A phenylalanine, with two more close by, marks a helical surface on the target, an HTH arsR-type domain-containing protein from Paracoccaceae. The binder is a nanobody set against this surface. Every structure and outcome here is a computed prediction, and none has been checked by experiment.

Target sequence, possibly one domain of the protein: MKPSKTQERNAAFFNALSHRRRQMLCEILLKQGSNGLPYGALLYKSGLKTATLAHHLRFMDQGGILKRKQKGRETWISVDIAHLRNASIEFTQSVATV

Starting nanobody: QVQLQESGGGLVQAGGSLRLSCAASGSLDDAVFMGWYRQAPGKLRELVAAIIVGGLIEYADSVKGRFTISRDNAKNTVYLQMNSLKAEDTAVYYCNALQVSDGSYPLYWGQGTQVTVSS

Backbone model:
Amino acid sequence: MKPSKTQERNAAFFNALSHRRRQMLCEILLKQGSNGLPYGALLYKSGLKTATLAHHLRFMDQGGILKRKQKGRETWISVDIAHLRNASIEFTQSVATV
Amino acid sequence: QVQLQESGGGLVQAGGSLRLSCAASGSLDDAVFMGWYRQAPGKLRELVAAIIVGGLIEYADSVKGRFTISRDNAKNTVYLQMNSLKAEDTAVYYCNALQVSDGSYPLYWGQGTQVTVSS
Repeated sequence: MKPSKTQERNAAFFNALSHRRRQMLCEILLKQGSNGLPYGALLYKSGLKTATLAHHLRFMDQGGILKRKQKGRETWISVDIAHLRNASIEFTQSVATV
Repeated sequence: QVQLQESGGGLVQAGGSLRLSCAASGSLDDAVFMGWYRQAPGKLRELVAAIIVGGLIEYADSVKGRFTISRDNAKNTVYLQMNSLKAEDTAVYYCNALQVSDGSYPLYWGQGTQVTVSS
């Protein structure tokens, strides 16, 4: 039996959050509101090295929890709040109603 | 493996307040969801309030402005402050937590605590 598309999305989402640094990055970005932060500011606030931040952001991208938006010369990174909320709640709620 | 224990339920008059506690037997630092559900007789279990990863907080529309969810990480405890209680808030209240760790995402439930609001 093959995994459903929903099962694959859920696995990527939870894998993206299965690290304390990625949960920390979510908190940093969420504190900035819907606009998030430019990449350089995120690097500074996280205290991570460039390669380490890129590694964690790649996992978060794969989980669908980031948005990227070009604003002038900078790329701004924010949390996709709707997806973060919906994936967390819908999985938990579907188990609660069975 | 984590166990959750609710406390603080009971009988209260309409307009009153209760504070529910959900104590965890272990760390919930990795939890992506910590929440309160309730189930009234003959109804499905419904979400009341949740703390989601990154500090996002969600409430059911029916409790907004009256209920407040919070957590004390040092005590591994989640609270639900319930003010301005109504008869329709009568239910068994359950806490839960969804952790995410390498390859698994266990969901833990407490046993439930009864809240009864009388007029």

Residues are numbered sequentially along each chain, without an antibody numbering scheme. All mutations are in the nanobody, and each round is compared with the running best, initially the starting design.

Q: Gly55 in CDR2 has no lasting contact with the target. What does glutamate in its place do?

A: The design comes out far ahead in the prediction and becomes the running best. Glu55 lies against the target's Glu27, Leu30 and Lys31, forming a salt bridge with the lysine. New contact surface and a matched charge probably both help, though contacts elsewhere also shift.

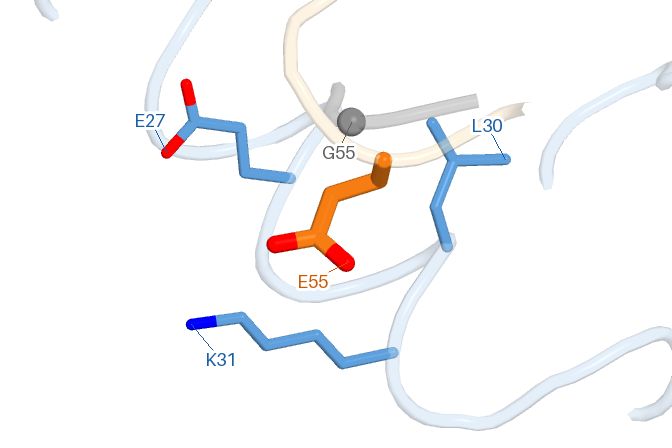
Glutamate (orange) in place of Gly55 (gray), with the target's Glu27, Leu30 and Lys31 (blue). The close-ups each come from a single predicted structure, whose polar contacts are dashed; the text goes by what most predictions agree on, which may be fewer bonds.

Q: Leu98 in CDR3 rests on the target's Phe14 and Phe91. How does tyrosine fare there?

A: It scores below the running best. Tyr98 keeps both partners and adds a hydrogen bond to the backbone of the target's Ser88, so the contacts leave the loss unexplained.

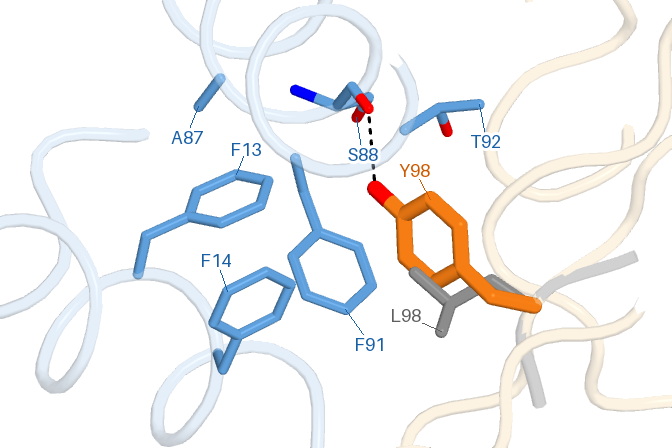
Tyrosine in place of Leu98, near the target's Phe14, Ser88 and Phe91.

Q: Phe33 in CDR1 sits against the target's Ser88 and Thr92. What if it becomes tyrosine?

A: The variant falls far behind, with no reliable predicted pose. Tyrosine adds only a hydroxyl, which suggests that the ring tip lacks room or a polar partner.

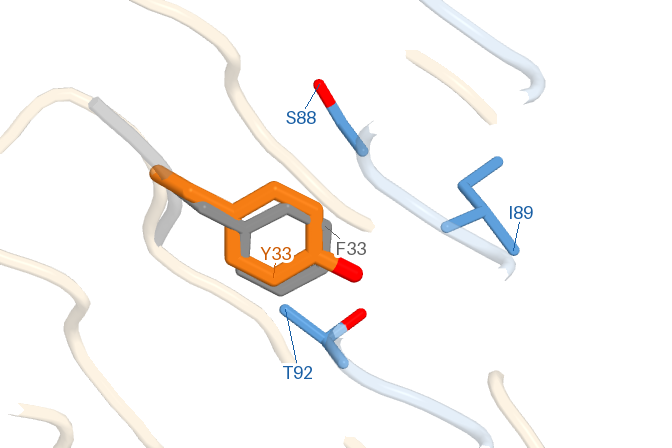
Tyrosine in place of Phe33, overlaid on the earlier pose beside the target's Ser88, Ile89 and Thr92.

Q: Asp30 grazes the target's Gln23, Val32 meets its Leu17, and Tyr105 its Phe14. What follows from threonine in place of all three?

A: Binding is predicted to weaken. Thr30 and Thr105 keep the old partners, Thr32 trades Leu17 for a hydrogen bond to Gln23, and the nanobody's Phe33 loses the target's Ser88. Reduced hydrophobic contact may be responsible, but no single mutation can be blamed.

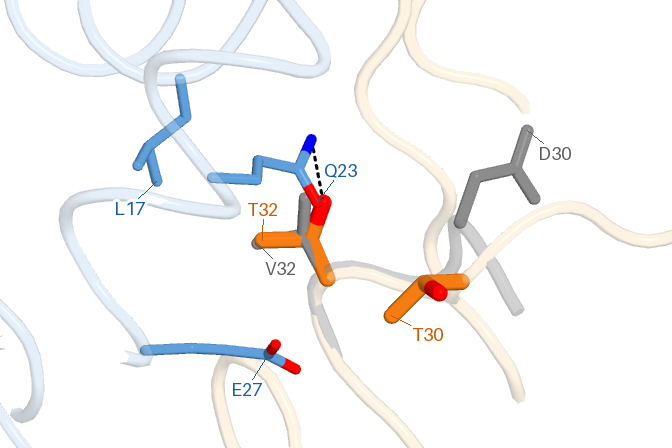
Threonines in place of Asp30 and Val32, with the target's Leu17, Gln23 and Glu27.

Q: Leu107 in CDR3 touches the target's Val95. How does threonine compare?

A: It scores about level, and leucine stays. Thr107 still reaches Val95, so a smaller side chain seems sufficient for this contact.

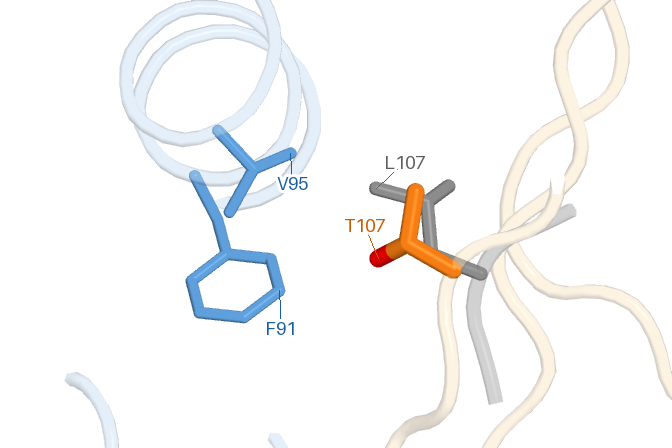
Threonine in place of Leu107, with the target's Phe91 and Val95.

Q: Leu56 lies on the target's Ile81, Leu84 and Arg85, Val100 meets its Phe14 and Ser18, and Ser101 brushes Ser18. What about methionine, tyrosine and arginine in their respective places?

A: Together they score far below the running best, and the nanobody cannot be placed with confidence. The longer side chains may crowd the interface, though their effects cannot be separated.

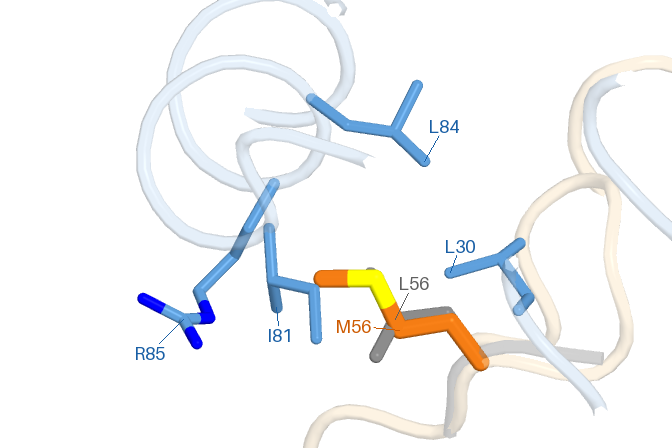
Methionine in place of Leu56, overlaid on the earlier pose by the target's Leu30, Ile81, Leu84 and Arg85.

Q: Glu55 contacts the target's Glu27, Leu30 and Lys31, Asn96 skims its Thr92, and Tyr105 meets its Phe14. How do tyrosine, histidine and glutamine do in their respective places?

A: They come out behind in the prediction. His96 settles against Thr92 and Gln105 keeps Phe14. Tyr55 still touches Leu30 and Lys31 but cannot form the salt bridge, one plausible cost among the three mutations.

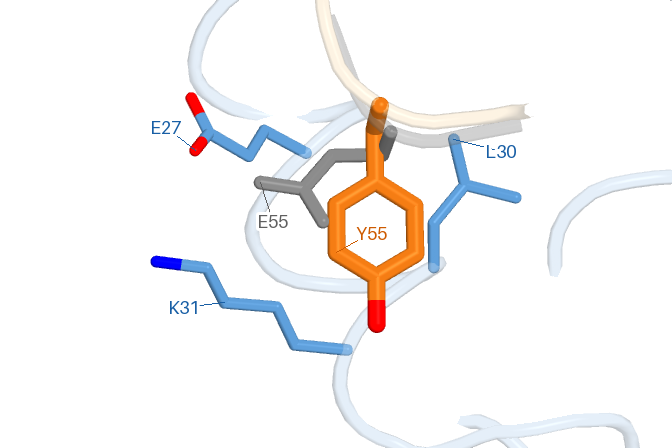
Tyrosine in place of Glu55, with the target's Glu27, Leu30 and Lys31.

Q: Phe33 covers the target's Ser88 and Thr92, Asn96 just reaches Thr92, and Leu98 meets its Phe14 and Phe91. What comes of asparagine in place of Phe33 and histidine at the other two?

A: The design scores far below the running best and has no dependable pose. Two hydrophobic contact residues turn polar at once, which probably suits this surface poorly.

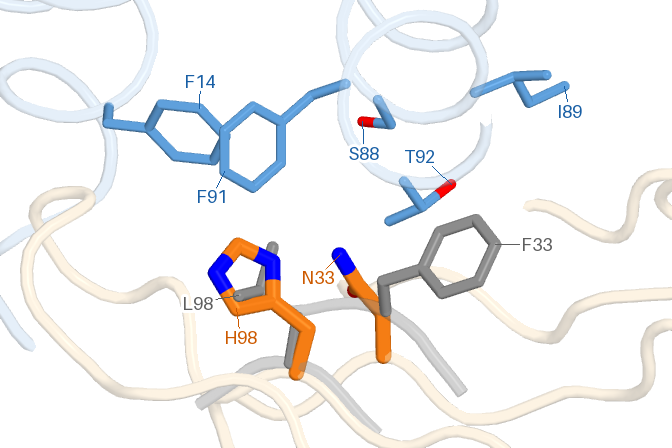
Asparagine in place of Phe33 and histidine in place of Leu98, overlaid on the earlier pose near the target's Phe14, Ser88, Phe91 and Thr92.

Q: Asn96, at the base of CDR3, only brushes the target's Thr92. What does aspartate do there?

A: It is predicted to weaken binding greatly, and no clear pose emerges. The two side chains are similar in size, so the likely cost is a negative charge in a sheltered spot without a partner.

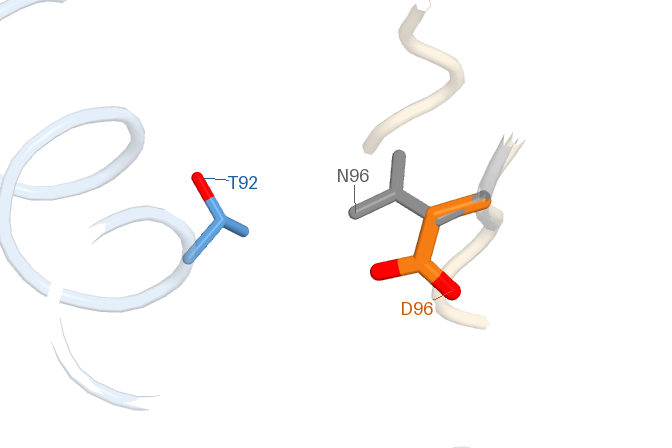
Aspartate in place of Asn96, overlaid on the earlier pose beside the target's Thr92.

Q: Val100 in CDR3 touches the target's Phe14 and Ser18. What if phenylalanine takes its place?

A: The design scores far above the running best, and Phe100 is carried forward with Glu55. The ring keeps both partners and also reaches the target's Phe13, Leu17 and Phe91. It appears to fill an aromatic, hydrophobic hollow that valine is too short to occupy.

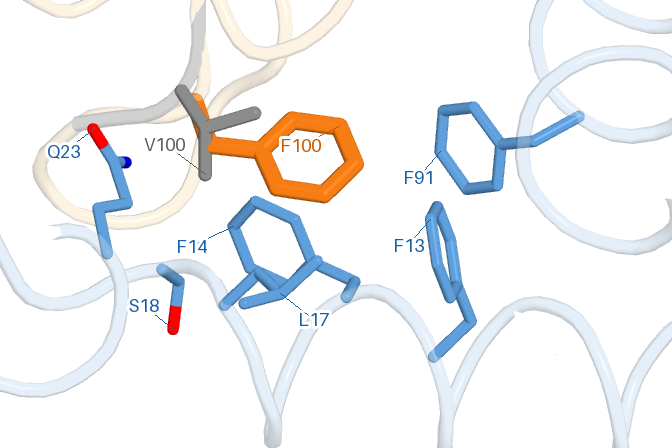
Phenylalanine in place of Val100, among the target's Phe13, Phe14, Leu17, Ser18 and Phe91.

Q: Val53 in CDR2 rests against the target's Gln23, Cys26 and Leu84. How does asparagine fare in its place?

A: It lands far behind in the prediction, without a trustworthy pose. A polar amide may be a poor substitute for valine beside cysteine and leucine.

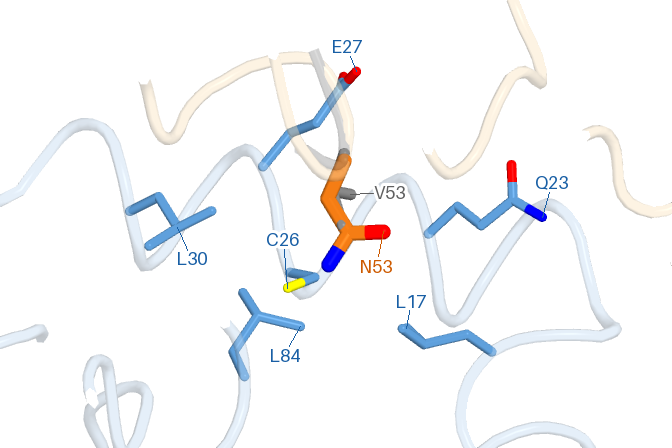
Asparagine in place of Val53, overlaid on the earlier pose by the target's Gln23, Cys26 and Leu84.

Q: Val53 has those same partners, Gly54 grazes the target's Glu27, and Glu58 forms a salt bridge with its Arg85. What about asparagine, arginine and threonine in their respective places?

A: The trio is predicted to strengthen binding, and all three join the running best. Asn53 hydrogen-bonds to the Gln23 backbone and touches Cys26, Arg54 forms a salt bridge with Glu27, and Thr58 hydrogen-bonds to Arg85. Since asparagine alone does badly, one or both companions evidently compensate, perhaps by holding the loop where the amide finds a partner.

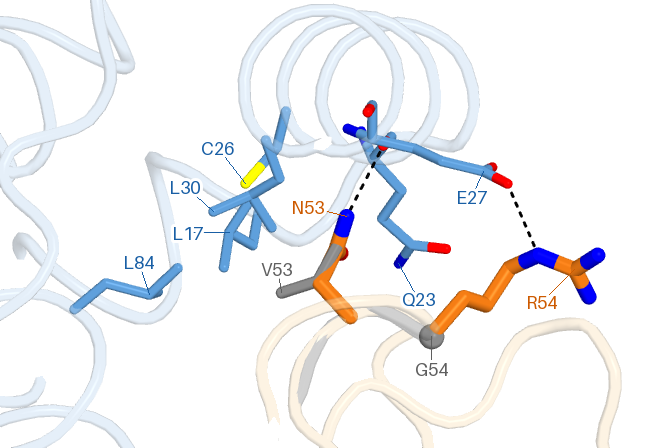
Asparagine in place of Val53 and arginine in place of Gly54, with the target's Gln23, Cys26 and Glu27.

Q: Ser104 in CDR3 makes glancing contact with the target's Phe14. What happens with valine there?

A: The variant scores far below the running best. Val104 has no persistent target contact, so the contacts explain little. A branched side chain might disturb the loop's shape.

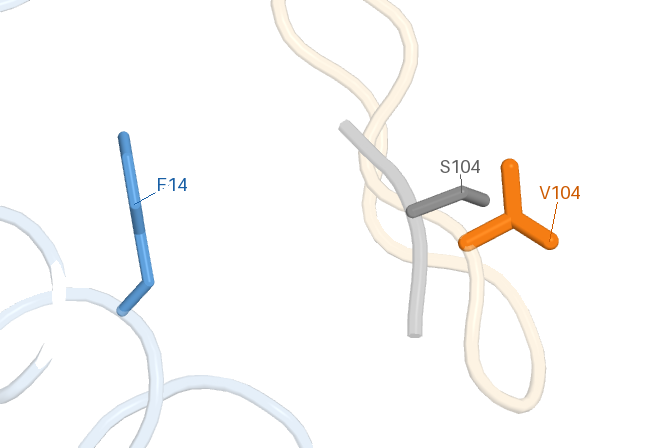
Valine in place of Ser104, near the target's Phe14.

Q: Leu56 nestles among the target's Leu30, Ile81, Leu84 and Arg85, Ser101 skims its Phe14 and Ser18, and Leu107 meets its Val95 and Ala96. How do phenylalanine, glycine and tyrosine do in their respective places?

A: Predicted binding weakens sharply, and the pose is uncertain. The rings may be too bulky, or glycine may loosen CDR3.

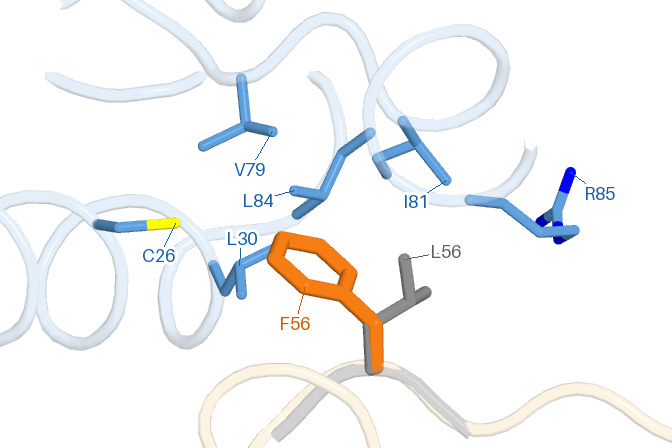
Phenylalanine in place of Leu56, overlaid on the earlier pose among the target's Leu30, Ile81, Leu84 and Arg85.

Q: Phe100 contacts the target's Phe13, Phe14, Leu17, Ser18 and Phe91. How does methionine compare?

A: The prediction is roughly a tie, and phenylalanine stays. Met100 reaches the same residues, and its backbone hydrogen-bonds to the target's Gln23. Hydrophobic reach seems to matter more here than an aromatic ring.

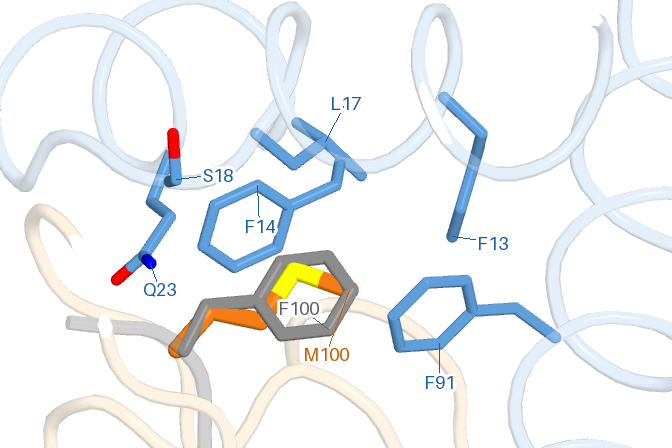
Methionine in place of Phe100, with the target's Phe13, Phe14, Leu17, Gln23 and Phe91.

Q: Ile52 in CDR2 lies along the target's Leu84, Arg85 and Ser88. What does glutamate in its place do?

A: It comes out far behind, with no settled pose in the prediction. Although Arg85 offers an opposite charge, burying a carboxylate and losing isoleucine's hydrophobic surface probably cost more than any pairing returns.

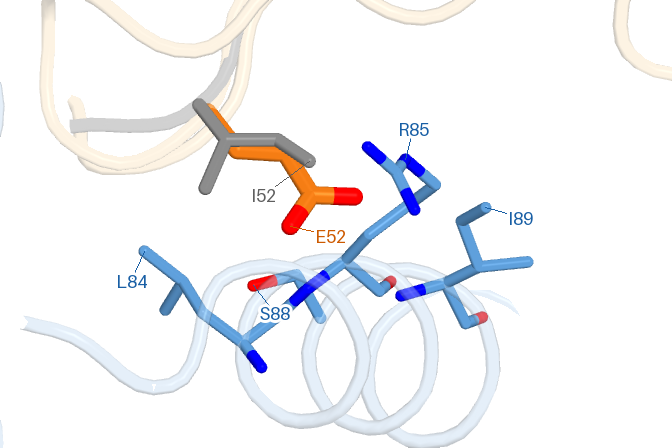
Glutamate in place of Ile52, overlaid on the earlier pose beside the target's Leu84, Arg85 and Ser88.

Q: Asp30 touches the target's Arg20, Met34 has no regular target contact, and Phe100 occupies the aromatic hollow. What follows from glycine, leucine and methionine in their respective places?

A: Predicted binding is about unchanged, and none is kept. Gly30 merely brushes the target's Gln23, and Leu34 stays out of contact. Met100 again fills the hollow, which likely preserves what matters most.

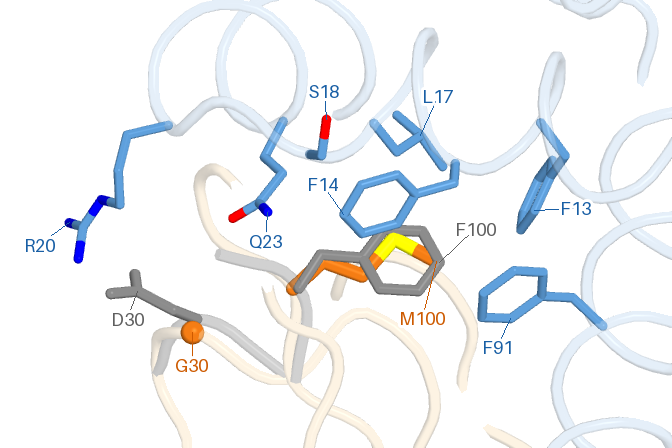
Methionine in place of Phe100 and glycine in place of Asp30, with the target's Phe14, Arg20, Gln23 and Phe91.

Q: What about only glycine in place of Asp30, the CDR1 residue against the target's Arg20?

A: It scores on a par with the running best, which keeps aspartate. Gly30 gives up Arg20 and grazes the target's Gln23, suggesting that the Arg20 contact contributes little.

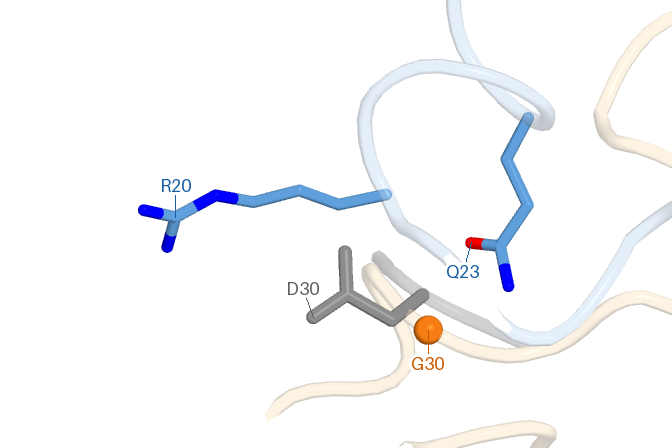
Glycine in place of Asp30, with the target's Arg20 and Gln23.

Q: Phe33 covers the target's Ser88, Ile89 and Thr92, Asn53 engages its Gln23 and Cys26, and Leu98 meets its Phe91 and Thr92. How do threonine, methionine and tryptophan fare in their respective places?

A: The combination scores below the running best. Met53 touches the target's Leu17, Gln23, Cys26 and Leu84, while Trp98 meets its Phe14 and hydrogen-bonds to Thr92. However, Thr33 makes no stable contact, and the nanobody's Phe100 loses the target's Phe13 and Phe91. Those losses may outweigh the gains.

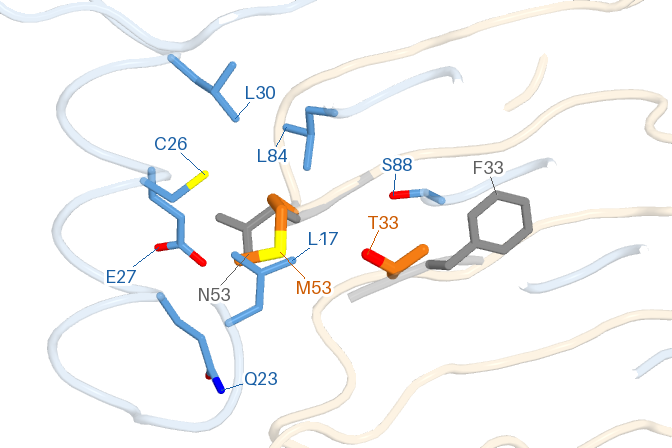
Methionine in place of Asn53 and threonine in place of Phe33, with the target's Leu17, Gln23, Cys26, Leu84 and Ser88.

The overall best design carries Asn53, Arg54, Glu55, Thr58 and Phe100. It comes out far ahead of the start, with a confidently predicted interface.

Its sequence: QVQLQESGGGLVQAGGSLRLSCAASGSLDDAVFMGWYRQAPGKLRELVAAIINRELITYADSVKGRFTISRDNAKNTVYLQMNSLKAEDTAVYYCNALQFSDGSYPLYWGQGTQVTVSS

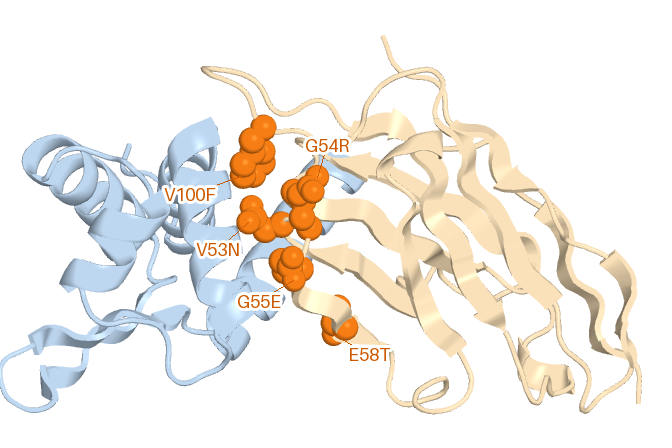
The final complex, with the target pale blue, the nanobody pale orange and side chains that differ from the start as orange spheres.

The predictions favor a binder with hydrophobic anchors and matched charges beside them. Position 100 needs a large nonpolar side chain, phenylalanine or methionine, to reach the target's Phe13, Phe14, Leu17 and Phe91. The nanobody's Phe33, Ile52, Leu56 and Leu98 cover the target helix from Ile81 to Thr92, and every variant that changes one of them scores lower, although Leu56 is only changed alongside other residues.

In CDR2, the predictions favor glutamate at 55 facing the target's Lys31, plus Asn53, Arg54 and Thr58 as a set facing its Gln23, Glu27 and Arg85. Nanobody positions 30 and 107 tolerate smaller residues. The mutations to avoid, by these predictions, are a negative charge at 52 or 96, tyrosine at 33 or 98, valine at 104, and asparagine at 53 on its own.